Editing a nanobody against the molecular chaperone Tir

The nanobody covers a patch of strands and adjoining loops on Tir, a molecular chaperone from Marinobacter. This surface mixes many acidic side chains with hydrophobic ones and a few arginines.

Target sequence: MTKPFDTVKAYVETLSLHVDQEDTEEQMLVVSAEKQGIHRLVIDCEDDILVIEQYLLDIPSASRDQYRHLLKINRELVHGALCLDEAGTRLIFRDTLALANLDLNELEGSVNALSLMLTEHADDLIQLAQQEGDAA

Starting nanobody: QVKLEESGGGLVQAGRSLRLSCAASEHLSKFRRVGWFRQAPGKERESVAVIRLIAGSTSYADSVKGRFTISRDNAKKTLYLQMNSLKPEDTAVYYCAARDGLSNLPWSWGQGTQVTVSS

Computed backbone of the complex, before any changes:
Amino acid sequence: MTKPFDTVKAYVETLSLHVDQEDTEEQMLVVSAEKQGIHRLVIDCEDDILVIEQYLLDIPSASRDQYRHLLKINRELVHGALCLDEAGTRLIFRDTLALANLDLNELEGSVNALSLMLTEHADDLIQLAQQEGDAA
Amino acid sequence: QVKLEESGGGLVQAGRSLRLSCAASEHLSKFRRVGWFRQAPGKERESVAVIRLIAGSTSYADSVKGRFTISRDNAKKTLYLQMNSLKPEDTAVYYCAARDGLSNLPWSWGQGTQVTVSS
């Protein structure tokens, strides 16, 4: 009855996140909220942790100053962090939460942190993405 | 697209052991899940053992708990399944599987390796 994945699904619904995909066996959701900048956010129950992760953009290369700036943005985040993938070519937002004490405000906090970061730093992220297209 | 290649299958007597290997074309840390599935004749493919790579935890089907062990060697990009105390009911084609960690949910599959357990 009170499986953690069912609790997470109820919270996702309460936060008005649209469920794009669900894998019930693996306890994963992909969710969106267009007005909040949430695009295919992965919500993944992995045993006793909840992983919250959104791919943001490709950065096959970035300058030293651009990586420094991303780390400064990380200092502003109340929840989660900007990360690179293993190859170092994709920018990802990622947060992890304990499932044992998860309540609505914890999940909402992660989603709001992502949304706020996108709102505050959209121009910086757009500049990073445009470097792939030969624009300076 | 990841390529997965299983090896180590064969004919084995009940009560004996066998170790399966799966070579991946990419580092295992790029995936959210890696694991082993099997399909016996006339049955649907079922999960055997899965590693949740972010948490580092594993899950096993009830029918293999205590007998099978999944493990990995990241440097060799290899996933293993150690199968002990094999039973005729373990006879199946065994598949290596991996699941991308980003916004894509489908599994990628190997071609499979036959394991036959004789009494």
């Amino acid at each position: 009855m009170t499986k953690p994945f069912d609790t997470v699904k109820a919270y996702v619904e309460t936060l008005s996140l649209h469920v794009d995909q669900e894998d019930t066996e693996e306890q994963m959701l992909v969710v969106s909220a267009e007005k909040q900048g949430i695009h295919r956010l992965v919500i993944d129950c992995e045993d006793d942790i909840l992983v919250i992760e959104q791919y943001l953009l490709d950065i096959p290369s970035a300058s030293r100053d651009q990586y420094r700036h991303l780390l400064k943005i990380n200092r502003e985040l109340v929840h989660g962090a900007l990360c690179l993938d293993e190859a170092g070519t994709r920018l990802i937002f990622r947060d992890t939460l304990a499932l044992a004490n998860l309540d609505l405000n914890e999940l909402e906090g992660s989603v709001n942190a992502l949304s706020l970061m996108l709102t505050e730093h959209a121009d910086d992220l757009i500049q990073l993405a445009q470097q792939e297209g030969d624009a300076a | 697209q990841v390529k997965l290649e299983e090896s180590g299958g064969g004919l084995v007597q009940a009560g004996r052991s066998l170790r399966l290997s799966c070579a991946a074309s990419e580092h295992l840390s790029k995936f959210r899940r890696v694991g082993w599935f099997r399909q016996a004749p006339g049955k649907e493919r079922e999960s055997v053992a899965v590693i949740r790579l972010i948490a580092g935890s594993t899950s096993y089907a009830d029918s293999v708990k205590g007998r099978f062990t999944i493990s990995r060697d990241n440097a060799k990009k290899t996933l293993y399944l150690q199968m002990n105390s094999l039973k005729p009911e373990d006879t199946a084609v065994y598949y290596c599987a991996a699941r991308d960690g980003l916004s894509n949910l489908p599994w990628s599959w190997g071609q499979g390796t036959q394991v036959t357990v004789s009494s």

Every structure and change in binding here is computed, not measured. Residues are numbered sequentially along each chain, not by an antibody scheme. Edits are always to the binder, and each design is built on and compared with the best so far, called the reference.

Q: Binder R32, in CDR1, rests against target M28 and forms salt bridges with D44 and E53. What would you expect R32Y to do to binding?

A: Probably weaken it, so the starting nanobody remains the reference. The modelled tyrosine touches target M28 and V42 and hydrogen-bonds to E53. The ring may fit too poorly to repay the lost salt bridges.

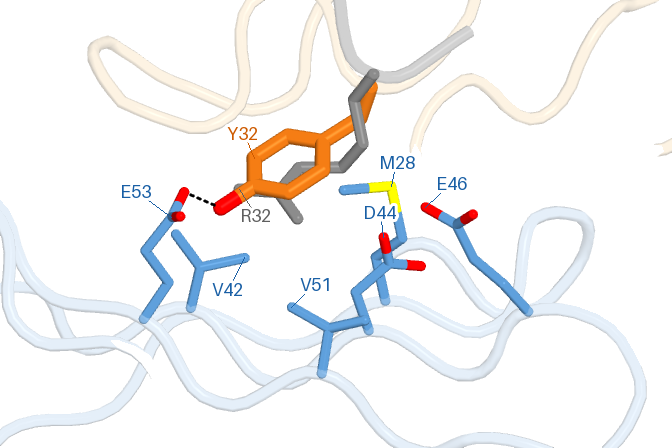
R32Y, with the old side chain gray, the new one orange, and target residues including M28, D44 and E53 blue. Only one of the repeated predictions is pictured each time, with dashes for its possible hydrogen bonds; the description keeps to bonds found in a majority of the models.

Q: Binder R33, also in CDR1, forms salt bridges with target E26, D44 and E46. What happens to affinity with R33Y?

A: Predicted affinity falls sharply, and the edit is dropped. No reliable bound arrangement emerges, perhaps because tyrosine is a poor partner for this acidic cluster.

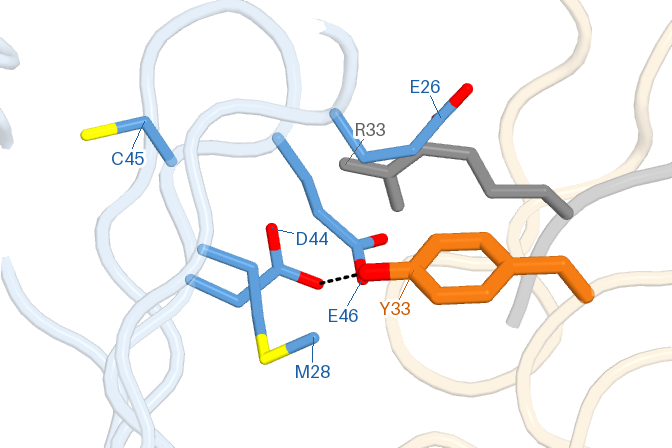
R33Y beside target E26, D44 and E46.

Q: Binder R32 pairs with target D44 and E53. In CDR3, the S103 backbone hydrogen-bonds to target R40, and L105 lies against target Q21, M28 and V30. Give a verdict on R32W, S103T and L105R together: tighter, looser or the same?

A: Much looser, by prediction, so the reference stands. The binder cannot be placed with confidence, and no single edit can be blamed.

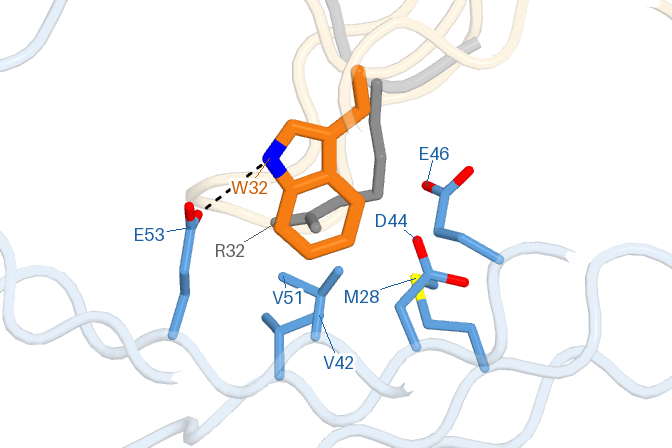
R32W near target M28, V42, D44 and E53.

Q: How would you expect R33H, replacing the arginine that bridges target E26, D44 and E46, to affect binding?

A: Probably very little, and the reference stays. The modelled histidine touches target M28 and hydrogen-bonds to E46, while binder R52 gains a salt bridge to target E26. These contacts may compensate for the missing arginine.

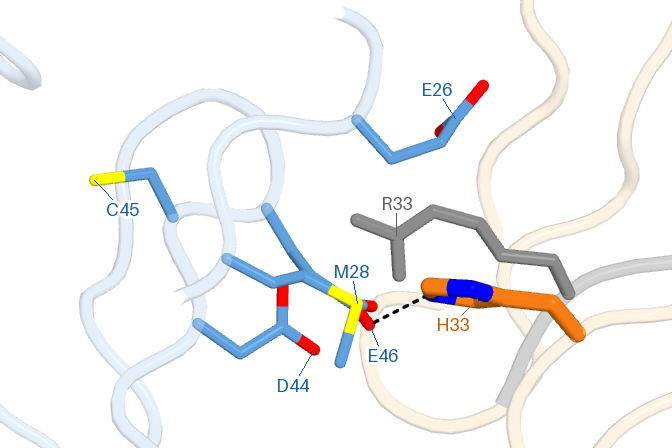
R33H among target E26, M28, D44 and E46.

Q: In CDR2, binder R52 leans on target E46 and L53 grazes it, while binder L105 covers target Q21, M28 and V30. What happens to affinity with R52Y, L53Y and L105Q?

A: Predicted affinity holds steady, and none is kept. Y52 contacts target E46 and D47, Y53 remains peripheral, and Q105 finds no lasting partner. A new salt bridge from binder R32 to target E46 may help offset the losses.

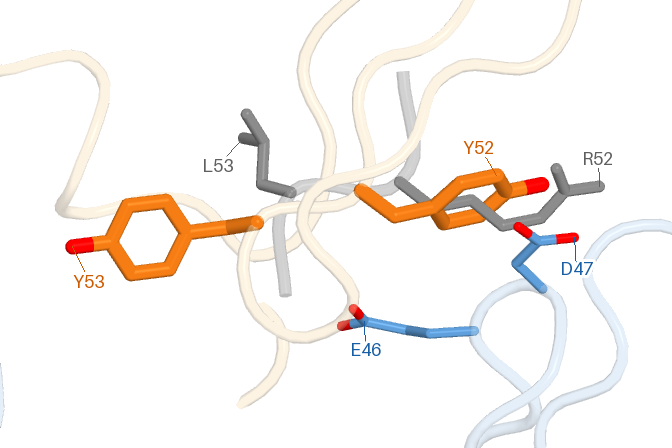
R52Y and L53Y beside target E46 and D47.

Q: In CDR1, binder S29 brushes target E86 and K30 has no stable contact. Binder L53 just reaches target E46. What is your verdict on S29N, K30D and L53I: tighter, looser or the same?

A: Much tighter, by prediction, and this becomes the reference. N29 hydrogen-bonds to target E86, D30 bonds to its backbone, and binder H27 now rests against it too. I53 remains peripheral. Engaging this target loop probably explains the gain, despite D30 sitting near the like-charged target D85, though no edit is tested alone.

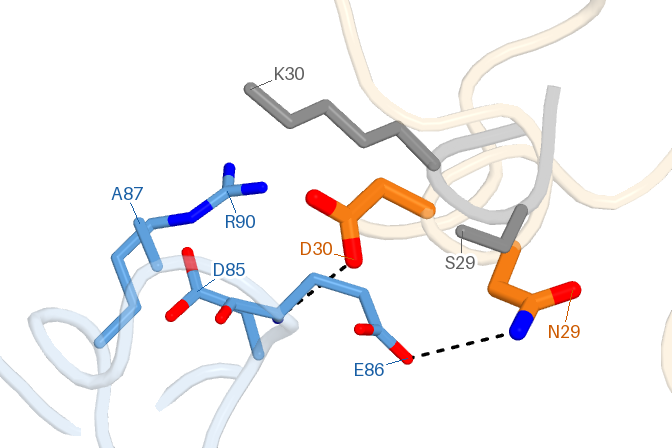
K30D and S29N near target D85, E86 and A87.

Q: Binder R32 pairs with target D44 and E53, R99 in CDR3 pairs with target D23, and S103 now only skims target R40. What would you expect from R32M, R99I and S103G?

A: Stronger binding is predicted, and all three enter the reference. M32 nestles against target M28, V42 and E53, and I99 against target E26 and M28. The backbones of binder G103 and L102 hydrogen-bond to target R40. Hydrophobic packing and backbone bonds together appear to outweigh the lost salt bridges.

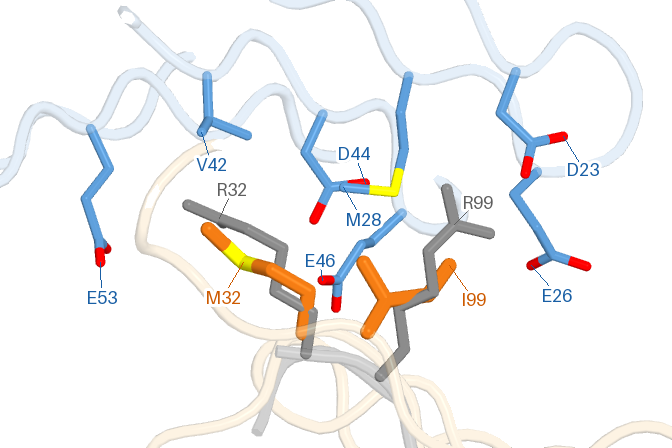
R32M and R99I around target D23, M28, V42 and E53.

Q: The binder's own E26, in CDR1, pairs with target R90, S57 in CDR2 hydrogen-bonds to target D47, and L105 covers target Q21, E22, M28 and V30. What happens to affinity with E26G, S57N and L105K?

A: Predicted affinity drops steeply, so the edits are discarded. There is no dependable structure to interpret, though putting charged lysine on a partly hydrophobic patch could contribute.

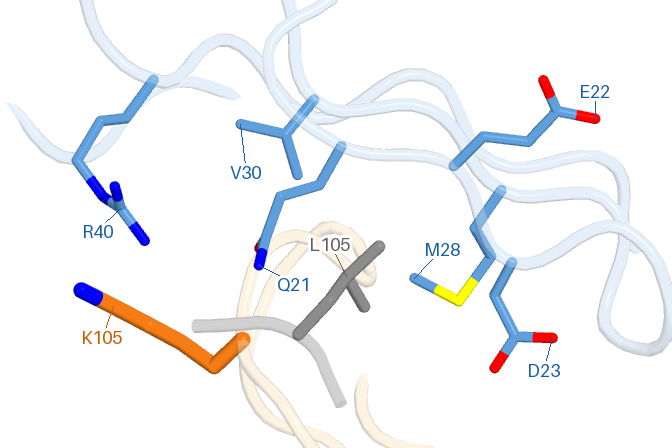
L105K overlaid on the earlier design's pose, near target Q21, M28 and V30.

Q: Binder R33 still bridges target E26, D44 and E46, and now also bonds to the target C45 backbone. In this setting, is R33Y tighter, looser or the same?

A: Far looser in the computation, so arginine stays. Tyrosine keeps the hydrogen bonds to the target backbone and makes one to D44, but the salt bridges vanish and binder N29, M32 and I99 lose some packing. Both lost charge and the ring's bulk may matter.

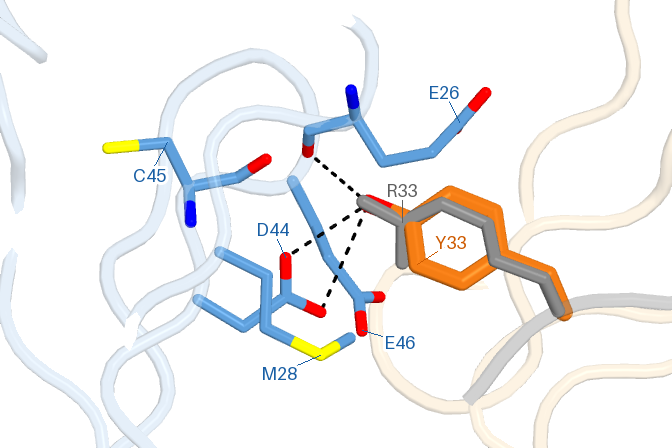
R33Y with target E26, M28, D44 and C45.

Q: Binder N104, in CDR3, hydrogen-bonds to target R40. What, if anything, would you expect N104T to do to binding?

A: Probably nothing, and the reference is unchanged. The modelled threonine only brushes target Q21 and R40, suggesting that the hydrogen bond contributes little.

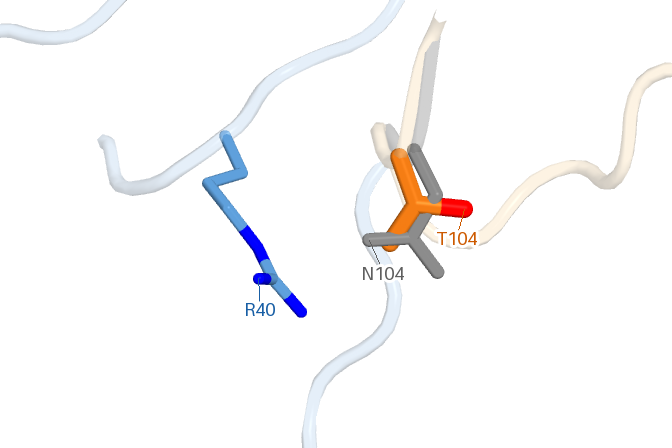
N104T beside target R40.

Q: Binder R33 bridges the target's acidic cluster, S57 bonds to target D47, and G101 in CDR3 grazes target V42 and E53. What happens to affinity with R33H, S57R and G101Q?

A: Predicted affinity falls, and the reference holds. H33 hydrogen-bonds to target E26 and D44, R57 forms salt bridges with target D47 and D48, and Q101 bonds to target E53. However, binder M32 loses contact with target V42 and E53, a possible cost. R33H alone is neutral earlier, so it cannot simply be blamed.

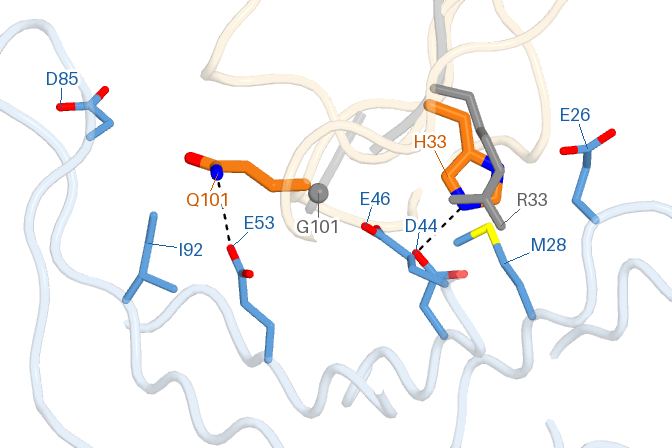
R33H and G101Q near target E26, D44, E53 and I92.

Q: Binder A55, in CDR2, touches target E46 and D47, and its backbone hydrogen-bonds to E46. Give a verdict on A55Y: tighter, looser or the same?

A: About the same, by prediction, so alanine stays. Tyrosine preserves the backbone bond, reaches target I49 and hydrogen-bonds to D48. The added contacts do not explain the unchanged result.

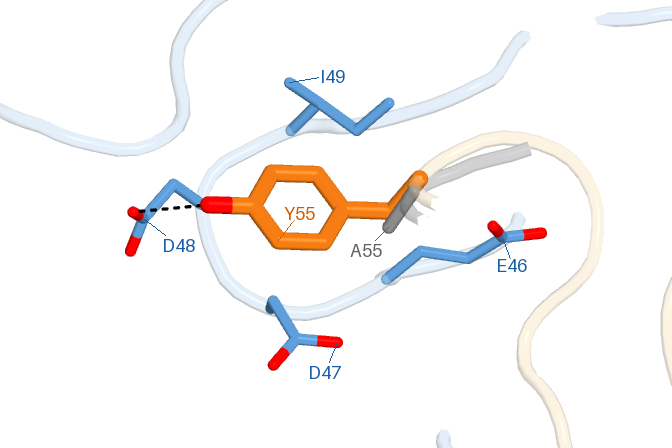
A55Y alongside target E46, D47, D48 and I49.

Q: Binder P106, in CDR3, has no persistent contact with the target. What would you expect P106D to do to binding?

A: It is predicted to strengthen it, and the edit joins the reference. Aspartate hydrogen-bonds to target Q21, and neighboring binder L105 gains contact with target L29, although binder L102 and N104 lose bonds to target R40. The new bond may be responsible, as may freeing the backbone from proline's constraint.

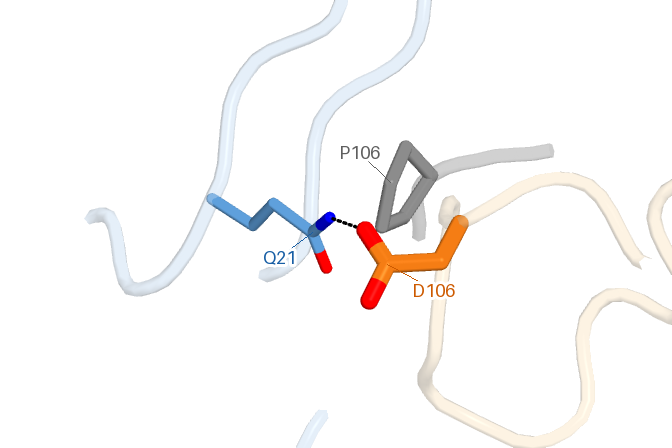
P106D beside target Q21.

Q: Binder D30 bonds to the target E86 backbone, I53 grazes target E46, and L105 spans target Q21, E22, M28, L29 and V30. What happens to affinity with D30N, I53V and L105Y?

A: Predicted affinity falls sharply, and none is retained. N30 keeps the bond without the charge repulsion, and V53 changes little. Y105 touches only target V30 and V42 and loses leucine's backbone bond to target Q21, making it the likeliest cause, though it is not isolated.

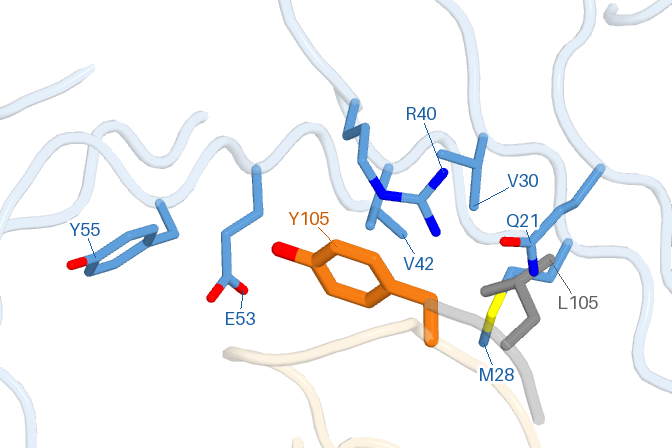
L105Y near target Q21, M28, V30 and V42.

Q: Binder E26 pairs with target R90, A55 bonds through its backbone to target E46, and W107 in CDR3 rests on target E26. With E26Q, A55R and W107N, is binding tighter, looser or the same?

A: Much the same in the computation, so the reference stays. Q26 and N107 lose contact, while R55 keeps the backbone bond and adds a salt bridge to target D48. The effects may cancel, or each may be small.

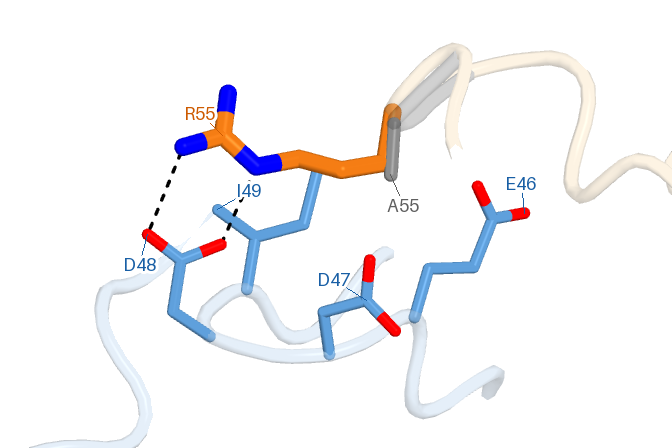
A55R alongside target E46, D47, D48 and I49.

Q: Binder R33 bridges the target's acidic cluster, S57 bonds to target D47, and L105 covers the patch around target M28 and V30. What would you expect R33Y, S57P and L105S to do to binding?

A: They are predicted to weaken it greatly, and are dropped. No trustworthy pose results. R33Y could suffice, given its effect alone, but the other edits may contribute.

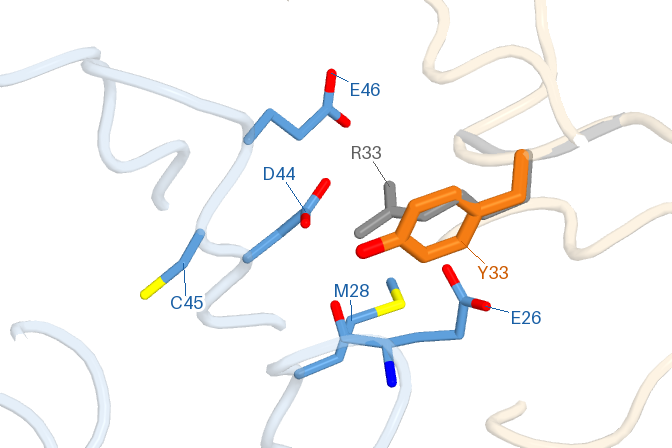
R33Y overlaid on the earlier design's pose, near target E26, D44 and E46.

The best design carries S29N, K30D, R32M, L53I, R99I, S103G and P106D. It is predicted to bind far better than the starting nanobody, with a confidently modelled interface.

Final sequence: QVKLEESGGGLVQAGRSLRLSCAASEHLNDFMRVGWFRQAPGKERESVAVIRIIAGSTSYADSVKGRFTISRDNAKKTLYLQMNSLKPEDTAVYYCAAIDGLGNLDWSWGQGTQVTVSS

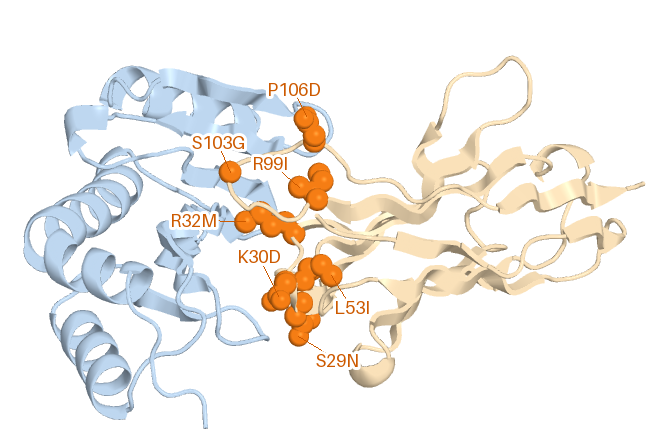
The final complex, with the target pale blue, the binder pale orange and side chains that differ from the start as orange spheres.

The predictions favor arginine at binder position 33, facing target E26, D44 and E46, with histidine tolerated in one setting. They favor leucine at 105, over target Q21, M28 and V30. Designs with arginine, lysine, tyrosine or serine there fare far worse and one with glutamine breaks even, always alongside other edits.

Around these positions, they favor flexible or branched hydrophobic side chains, binder M32 and I99, against target M28, as a set with binder G103. Short hydrogen-bonding side chains appear to suit the flanks: binder N29 and D30 at target E86, and binder D106 at target Q21. CDR2 holds target E46 through the backbone at binder 54 and 55, and enlarging 55 brings no evident gain. Avoid tyrosine at binder 33 and bulky aromatics at 32, and do not assume that extra salt bridges to this acidic surface will improve predicted binding.